The target was a thioredoxin family protein from a Bacillota bacterium, of which the sequence used here may represent a single domain.

Target sequence: MPHEEARQSDVLTLTTENFDELAVRSPIPVLVEFGAPWCADCRRLDAAVGALAVRYRGTVRFGRVDVEREPKLAVLCGAGGLPSVLLMQKGRMYAHVGGALPLPHYERLLDRLLSGKPAGGRE

Its binding site spanned helices, strands and loops, and was approached by an antibody Fv with VH and VL chains.

Starting design: VH: EVKLVESGGGLVQPGGSLRLSCATSGFTISYHFMAWVRQPPGKALEWLAFIEPGTKSSTTDYSASVKGRFTISRDNSQSILYLQMNTLRAEDSATYYCARDFPFNPFYPYWGQGTLVTVSA VL: QVLMTQTPLSLPVSLGDQASISCRSSQSLLDFLDINQLEWYLQKPGQSPKLLIYKVSNRFSGVPDRFSGSGSGTDFTLKISRVEAEDLGVYYCFQSLESPYTFGGGTKLEIK

A model of the two together, with the target as the first chain:
Amino acid sequence: MPHEEARQSDVLTLTTENFDELAVRSPIPVLVEFGAPWCADCRRLDAAVGALAVRYRGTVRFGRVDVEREPKLAVLCGAGGLPSVLLMQKGRMYAHVGGALPLPHYERLLDRLLSGKPAGGRE
Amino acid sequence: EVKLVESGGGLVQPGGSLRLSCATSGFTISYHFMAWVRQPPGKALEWLAFIEPGTKSSTTDYSASVKGRFTISRDNSQSILYLQMNTLRAEDSATYYCARDFPFNPFYPYWGQGTLVTVSA
Amino acid sequence: QVLMTQTPLSLPVSLGDQASISCRSSQSLLDFLDINQLEWYLQKPGQSPKLLIYKVSNRFSGVPDRFSGSGSGTDFTLKISRVEAEDLGVYYCFQSLESPYTFGGGTKLEIK
């Protein structure tokens, strides 16, 4: 595959005003990163999320919440420590992962989420 | 503070209809899974229905015991959850609770006090 | 529909006893990410249900540490290390894996 760089539109800025449309009602699974500008581990996670956004373009939506600018949204989502990652599908949270983990951990989580697609009756 | 208050219960004849309301406050109702759960006198809890988070048309689902007869809905601007109950039967007699999710999880830390529905000839 | 079976139906205890309540599901409650979607509720007489434990073993806010949950797949247990008077009531397990969601039939914890 050709090398592709993350675009600014590949990782969305999530706010209280757009969270329903972009995350809760997303037609595809969503990974939400919670962080803050002063958080060094969050900067490492930012890089990992950028790489994930390229790899899963079109199959997973990526968003970032600045917990200092959006404290109510952070509380709503249960983001107690930084950094943290929320995986959700159809408005339901399937995983809440604390800390900045290596890129392959997120790849495994996303691959499992995508492989466990809603059944529509299939076996 | 999260608060849920059910109302609209009462005595109704078999085959009749009743609409329950759940007035909510302390949260934005459209960010939550909301549910109705009932309990016949002296019996176990029975989950009835949910409505998914969202500001537009939201997905709903129902237990087999009420599907086709009951409809869950909400008014986001007034922060009210509804349960429309049609074709009521004696076995629908119960205390009816509304409940709110643990955010983005379809299980319920917050419940109303319940409203009693009695279906009797 | 996932069937939830609780045992025992009634559990008479003395205050200070350890109590153990079982819940068995008709299918695995593991989700796509290997997280079990099983909750425990307590309903005290005349009250609405209260959430005790979510996702098998996580205590909800304000729940004392004498409550613990364990299990995986289809077999789950709620334990109370030292029963207090405020713990009396009916305990329900609940599966939140897939709708229609279902409660167990309940276990009444009562003084013998």

With residues numbered sequentially along each chain, the site comprised a largely nonpolar patch around F19, V24, L76 and M88, a stretch from K90 to A95, and a helical region around R112 and L113. VH covered the patch, VL reached the R112 region, and both chains met target R92. All structures and outcomes described here were computed, and no affinity was measured.

## Design 1: VH P106N

With the substitution VH P106N in CDR-H3, predicted binding was greatly reduced. The proline had rested against target R92, but the asparagine variant could not be placed reliably on the target. Proline restricts the backbone and may have helped shape the loop. The starting design remained the running best.

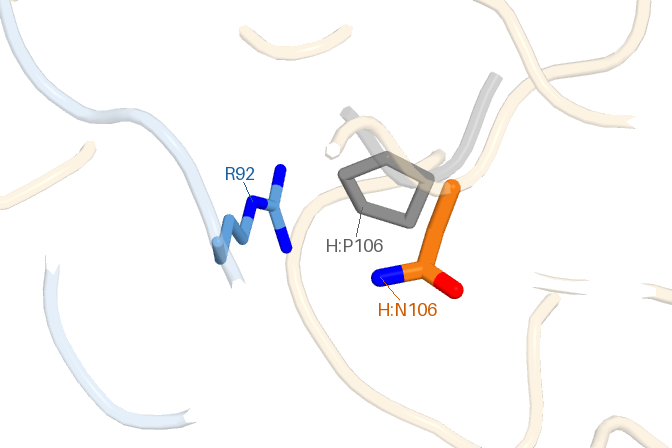
VH P106N beside target R92, with the old side chain in gray, the new one in orange and target residues in blue. These views use one predicted model apiece and draw its polar contacts as dashes; the text goes by what most predictions agree on, which may be fewer bonds.

## Design 2: VH E52R

VH E52R, in CDR-H2, gave a better predicted binder and became the running best. Glutamate had only grazed target K90, whereas arginine hydrogen-bonded to its backbone. A backbone carbonyl needs a donor, which arginine supplies and glutamate ordinarily cannot, and this plausibly contributed. Nearby, VH Y31 gained contact with target D20 and V24, while VH S57 lost its bond to target R25.

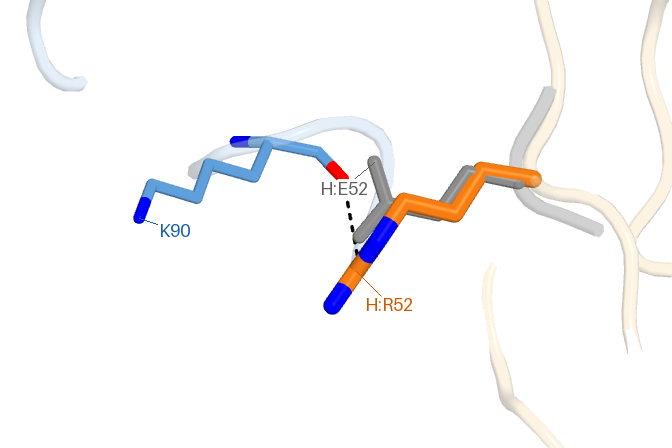
VH E52R beside target K90.

## Design 3: VH F104W

The CDR-H3 substitution VH F104W was expected to reduce affinity and was discarded. Phenylalanine had sat among target F19, V24, L76, M88, R92 and M93, pairing its backbone with that of M93. Tryptophan kept most of this and bonded to the L76 backbone, but lost R92. VH Y31 also lost its contacts with target T16, D20 and V24, suggesting that the larger ring disturbed its surroundings.

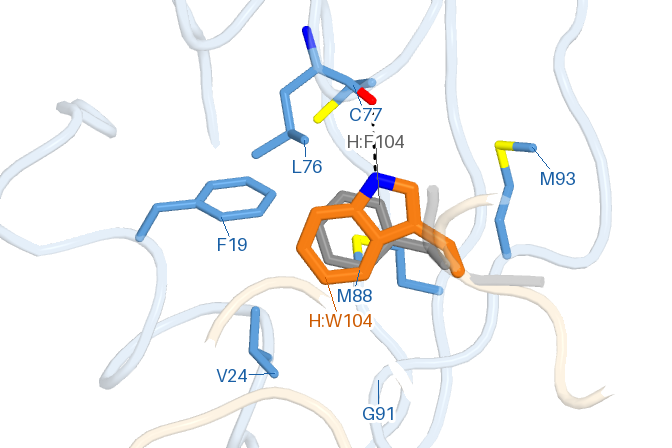
VH F104W among target F19, V24, L76, M88 and M93.

## Design 4: VH R52H

Predicted binding was essentially unchanged by VH R52H, so arginine was retained. Histidine preserved the bond to the target K90 backbone and also lay against that residue, while VL D34 gained contacts with target A119 and G120. Since histidine is mostly neutral, hydrogen-bond donation seemed more important here than positive charge.

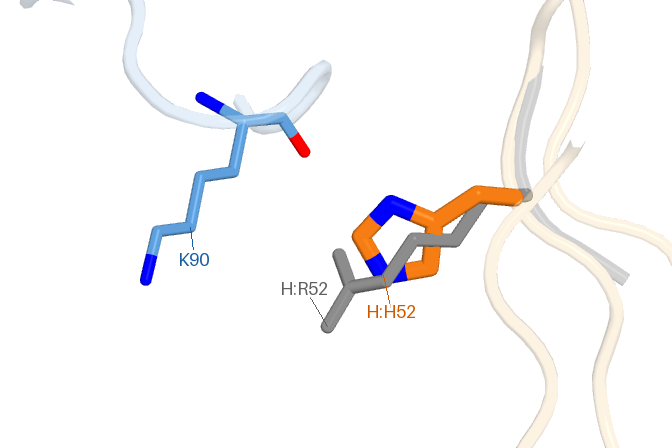
VH R52H beside target K90.

## Design 5: VH Y31M and VL I35V

Together, VH Y31M in CDR-H1 and VL I35V in CDR-L1 improved predicted binding, and both entered the running best. Tyrosine had bonded to the target T16 backbone and touched D20, V24 and L76. Methionine instead lay against F19 and V24, a nonpolar surface that may suit its flexible side chain. VL position 35 only brushed target Y94 with either residue. Neither substitution was tested alone, so the credit could not be divided.

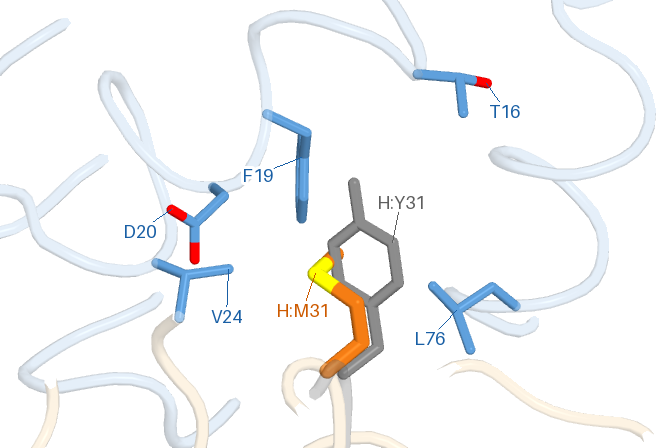
VH Y31M near target T16, F19, D20, V24 and L76.

## Design 6: VH P103H

VH P103H, in CDR-H3, was predicted to be helpful and was carried forward. Proline had offered only packing against target L76. Histidine formed hydrogen bonds with the backbone of V75, L76 and G78 and lay against C77 and G78, while VH M31 gained contact with target D20. This part of the target runs from a helix into a loop, where backbone groups often lack partners, so a polar residue probably used it better.

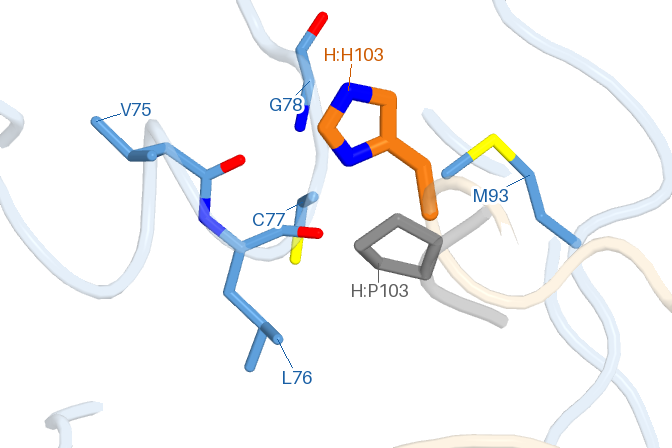
VH P103H beside target V75, L76, C77 and G78.

## Design 7: VH G54L

VH G54L, in CDR-H2, produced a much poorer predicted binder and was rejected. Glycine had made only glancing contact with target D20, V24 and R25, and no dependable binding arrangement emerged with leucine. There may have been no room for the side chain, or the loop may have needed a backbone conformation that favors glycine.

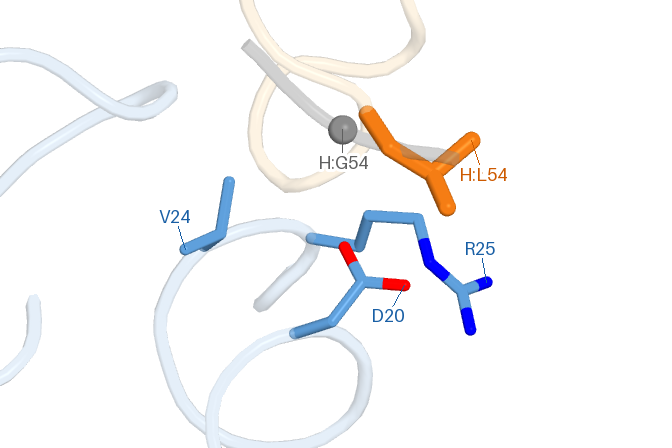
VH G54L, laid onto the earlier design's pose, near target D20, V24 and R25.

## Design 8: VL L30F and VL F32I

The CDR-L1 pair VL L30F and F32I left predicted binding about the same and was not adopted. Position 30 had no persistent target contact before or after. Isoleucine at position 32 kept the packing with target Y94, L113 and G116, but lost K117 and the bond from its backbone to R112. VL L33 gained contact with target L113, possibly compensating.

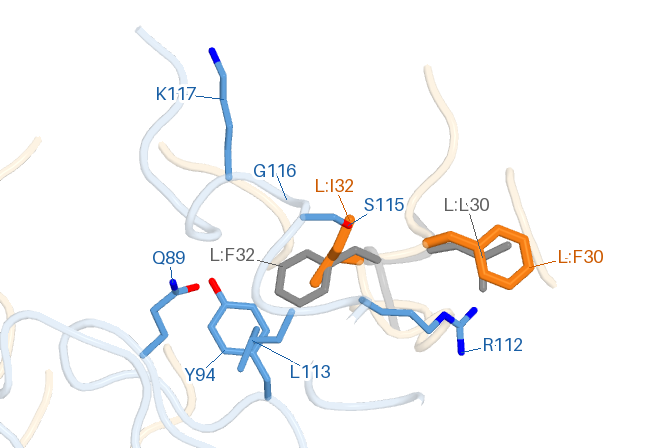
VL L30F and F32I, with target Y94, R112, L113, G116 and K117.

## Design 9: VH F50M and VL F32I

Combining VH F50M in CDR-H2 with VL F32I was predicted to be harmless, and the running best stood. Neither residue at VH position 50 engaged the target consistently. The VL isoleucine again kept target Y94, L113 and G116 while losing K117 and R112. Similar results with different partner substitutions suggested that nonpolar packing sufficed here without an aromatic ring.

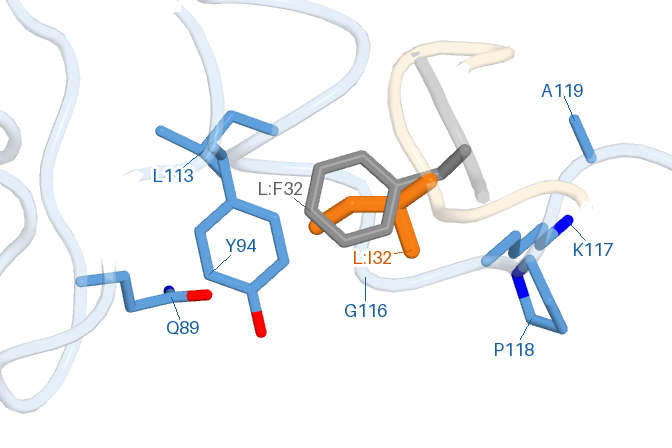
VL F32I near target Y94, L113, G116 and K117.

## Design 10: VH T55Q

VH T55Q, in CDR-H2, made no appreciable difference to predicted binding and was set aside. Threonine had lain against target D20 and hydrogen-bonded to it through both side chain and backbone. Glutamine kept only the backbone bond, implying that the threonine side chain contributed little.

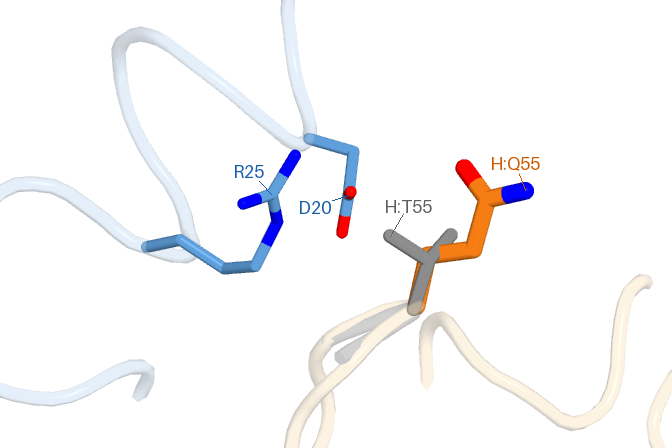
VH T55Q near target D20 and R25.

## Design 11: VH P53Y

The CDR-H2 substitution VH P53Y was expected to reduce affinity sharply, and proline was kept. Proline had fitted against target V24 and G91, whereas tyrosine reached only V24. Contacts also disappeared between VH M31 and target V24, VH T55 and target D20, and VH K56 and target R25. These wider losses suggested that extra bulk or altered backbone geometry had unseated the region.

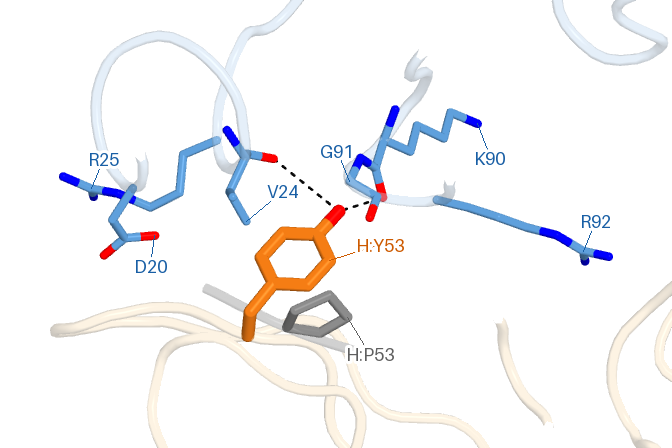
VH P53Y near target D20, V24, R25 and G91.

## Design 12: VH G54L and VH P106Y

Predicted binding was severely reduced when VH G54L was paired with VH P106Y, and neither was kept. Glycine had skirted target D20, V24 and R25, and proline had met R92, but the variant's position on the target was uncertain. G54L alone had already had this effect, so little could be inferred about the tyrosine.

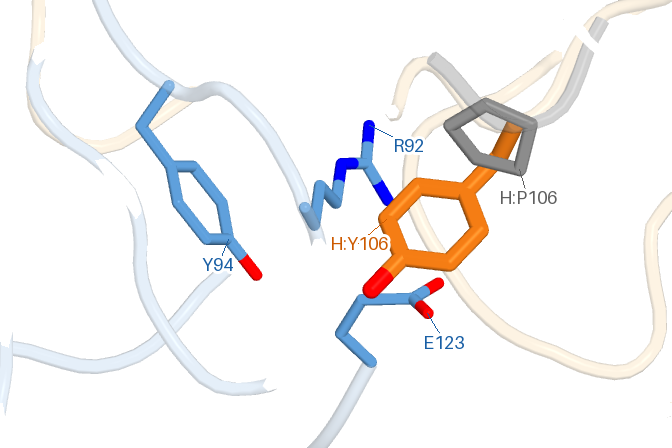
VH P106Y, laid onto the earlier design's pose, near target R92 and Y94.

## Design 13: VH P106F

VH P106F yielded a poorer predicted binder and was dropped. Phenylalanine still lay against target R92, but VL F32 lost target G116 and K117, and the VL L97 backbone lost its bond to R92. Together with the asparagine result, this suggested that proline's compact, rigid shape helped position neighboring loops.

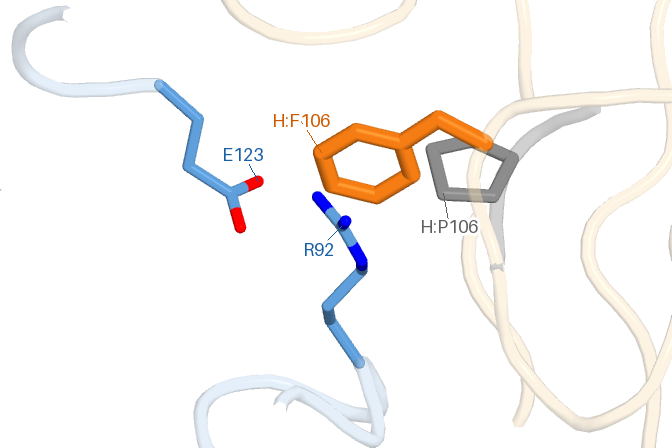
VH P106F near target R92 and E123.

## Design 14: VL S96G and VL Y101N

With VL S96G and Y101N in CDR-L3, predicted binding was effectively unchanged, and the running best was retained. Glycine preserved serine's bond to target R92, as it came from the binder's backbone. Asparagine lost tyrosine's hydrogen bond to R92, which therefore appeared dispensable, at least in this pairing.

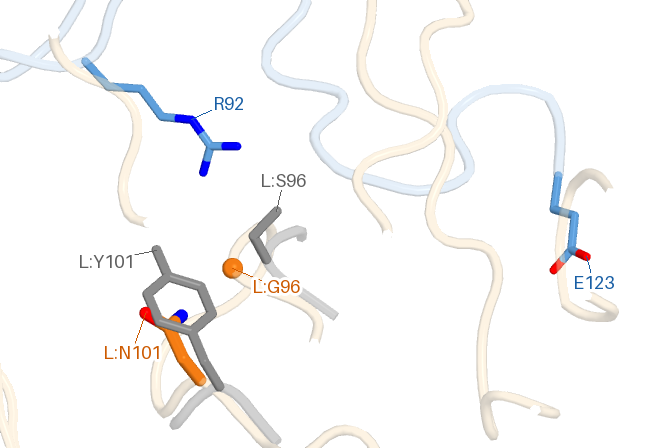
VL S96G and Y101N near target R92 and E123.

## Design 15: VL Y101W

VL Y101W was likewise predicted to be harmless and was not taken forward. Tryptophan exchanged the hydrogen bond to target R92 for marginal contact with R92 and G120. VH P53 also lost target G91, and VH H103 lost its bond to target V75. The contacts did not explain why these losses cost so little.

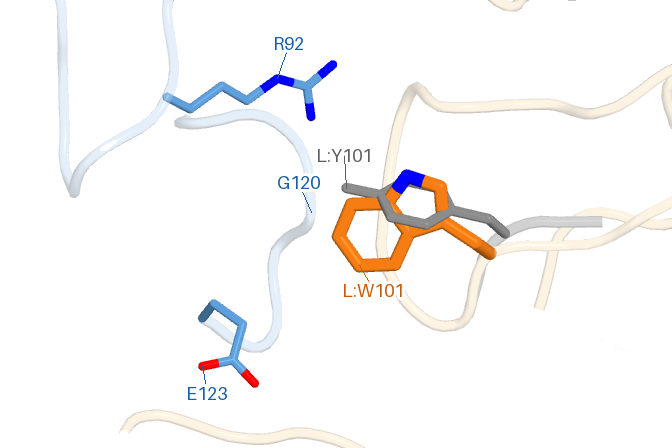
VL Y101W near target R92, G120 and E123.

## Design 16: VH F104I

VH F104I greatly reduced predicted binding and was rejected. Isoleucine kept the backbone pairing with target M93 and the packing with L76 and M88, but lost F19, V24 and G91. Although VH H32 gained target L76, VH M31 lost target D20 and V24, and VH P53 lost target G91. The smaller, branched side chain apparently could not fill the space occupied by phenylalanine.

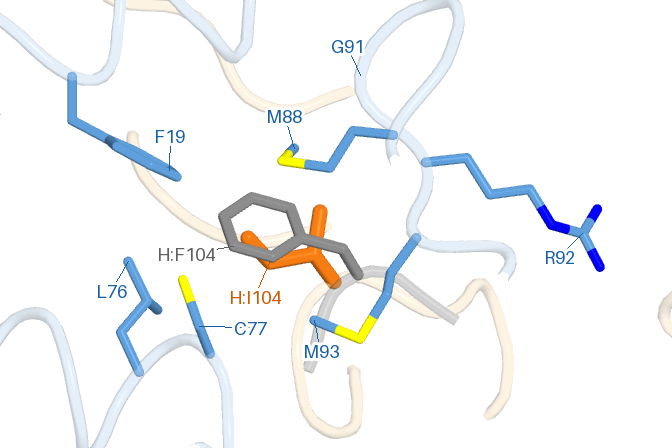
VH F104I among target F19, L76, M88, G91 and M93.

## The final design and the target's preferences

The best design overall was design 6, carrying VH Y31M, E52R and P103H with VL I35V. It was a far better predicted binder than the start, and its interface was modelled with confidence.

Final design: VH: EVKLVESGGGLVQPGGSLRLSCATSGFTISMHFMAWVRQPPGKALEWLAFIRPGTKSSTTDYSASVKGRFTISRDNSQSILYLQMNTLRAEDSATYYCARDFHFNPFYPYWGQGTLVTVSA VL: QVLMTQTPLSLPVSLGDQASISCRSSQSLLDFLDVNQLEWYLQKPGQSPKLLIYKVSNRFSGVPDRFSGSGSGTDFTLKISRVEAEDLGVYYCFQSLESPYTFGGGTKLEIK

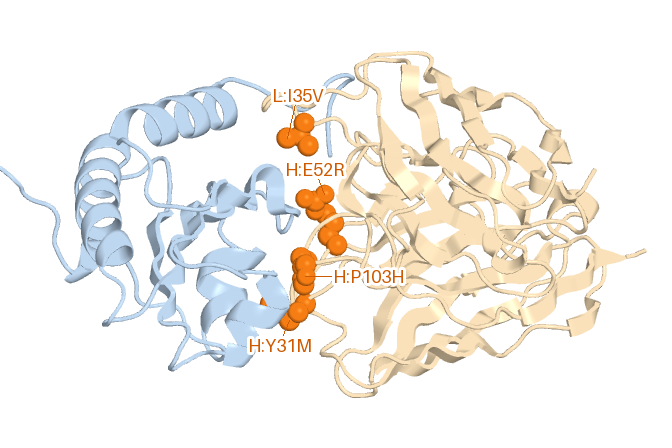
The final complex, with the target in pale blue, the binder in pale orange and side chains differing from the start as orange spheres.

The predictions favored phenylalanine at VH 104, filling the patch around target F19, V24, L76 and M88, over both a larger and a smaller residue. They also favored side chains that could bond to the target's backbone: arginine or histidine at VH 52 for K90, and histidine at VH 103 for V75, L76 and G78. Methionine at VH 31 suited the same nonpolar patch, though it was only introduced together with VL I35V.

On the VL side, phenylalanine or isoleucine at position 32 served against target Y94 and L113. VL Q37 and the backbone of VL 96 and 97 bonded to target R92, and VL D34 formed a salt bridge with target R112, although Q37 and D34 were never varied. VH 55 and VL 101 tolerated change. The predictions argued against replacing VH P53, G54 or P106, where compact residues probably maintained the loop shapes and close fit this target required.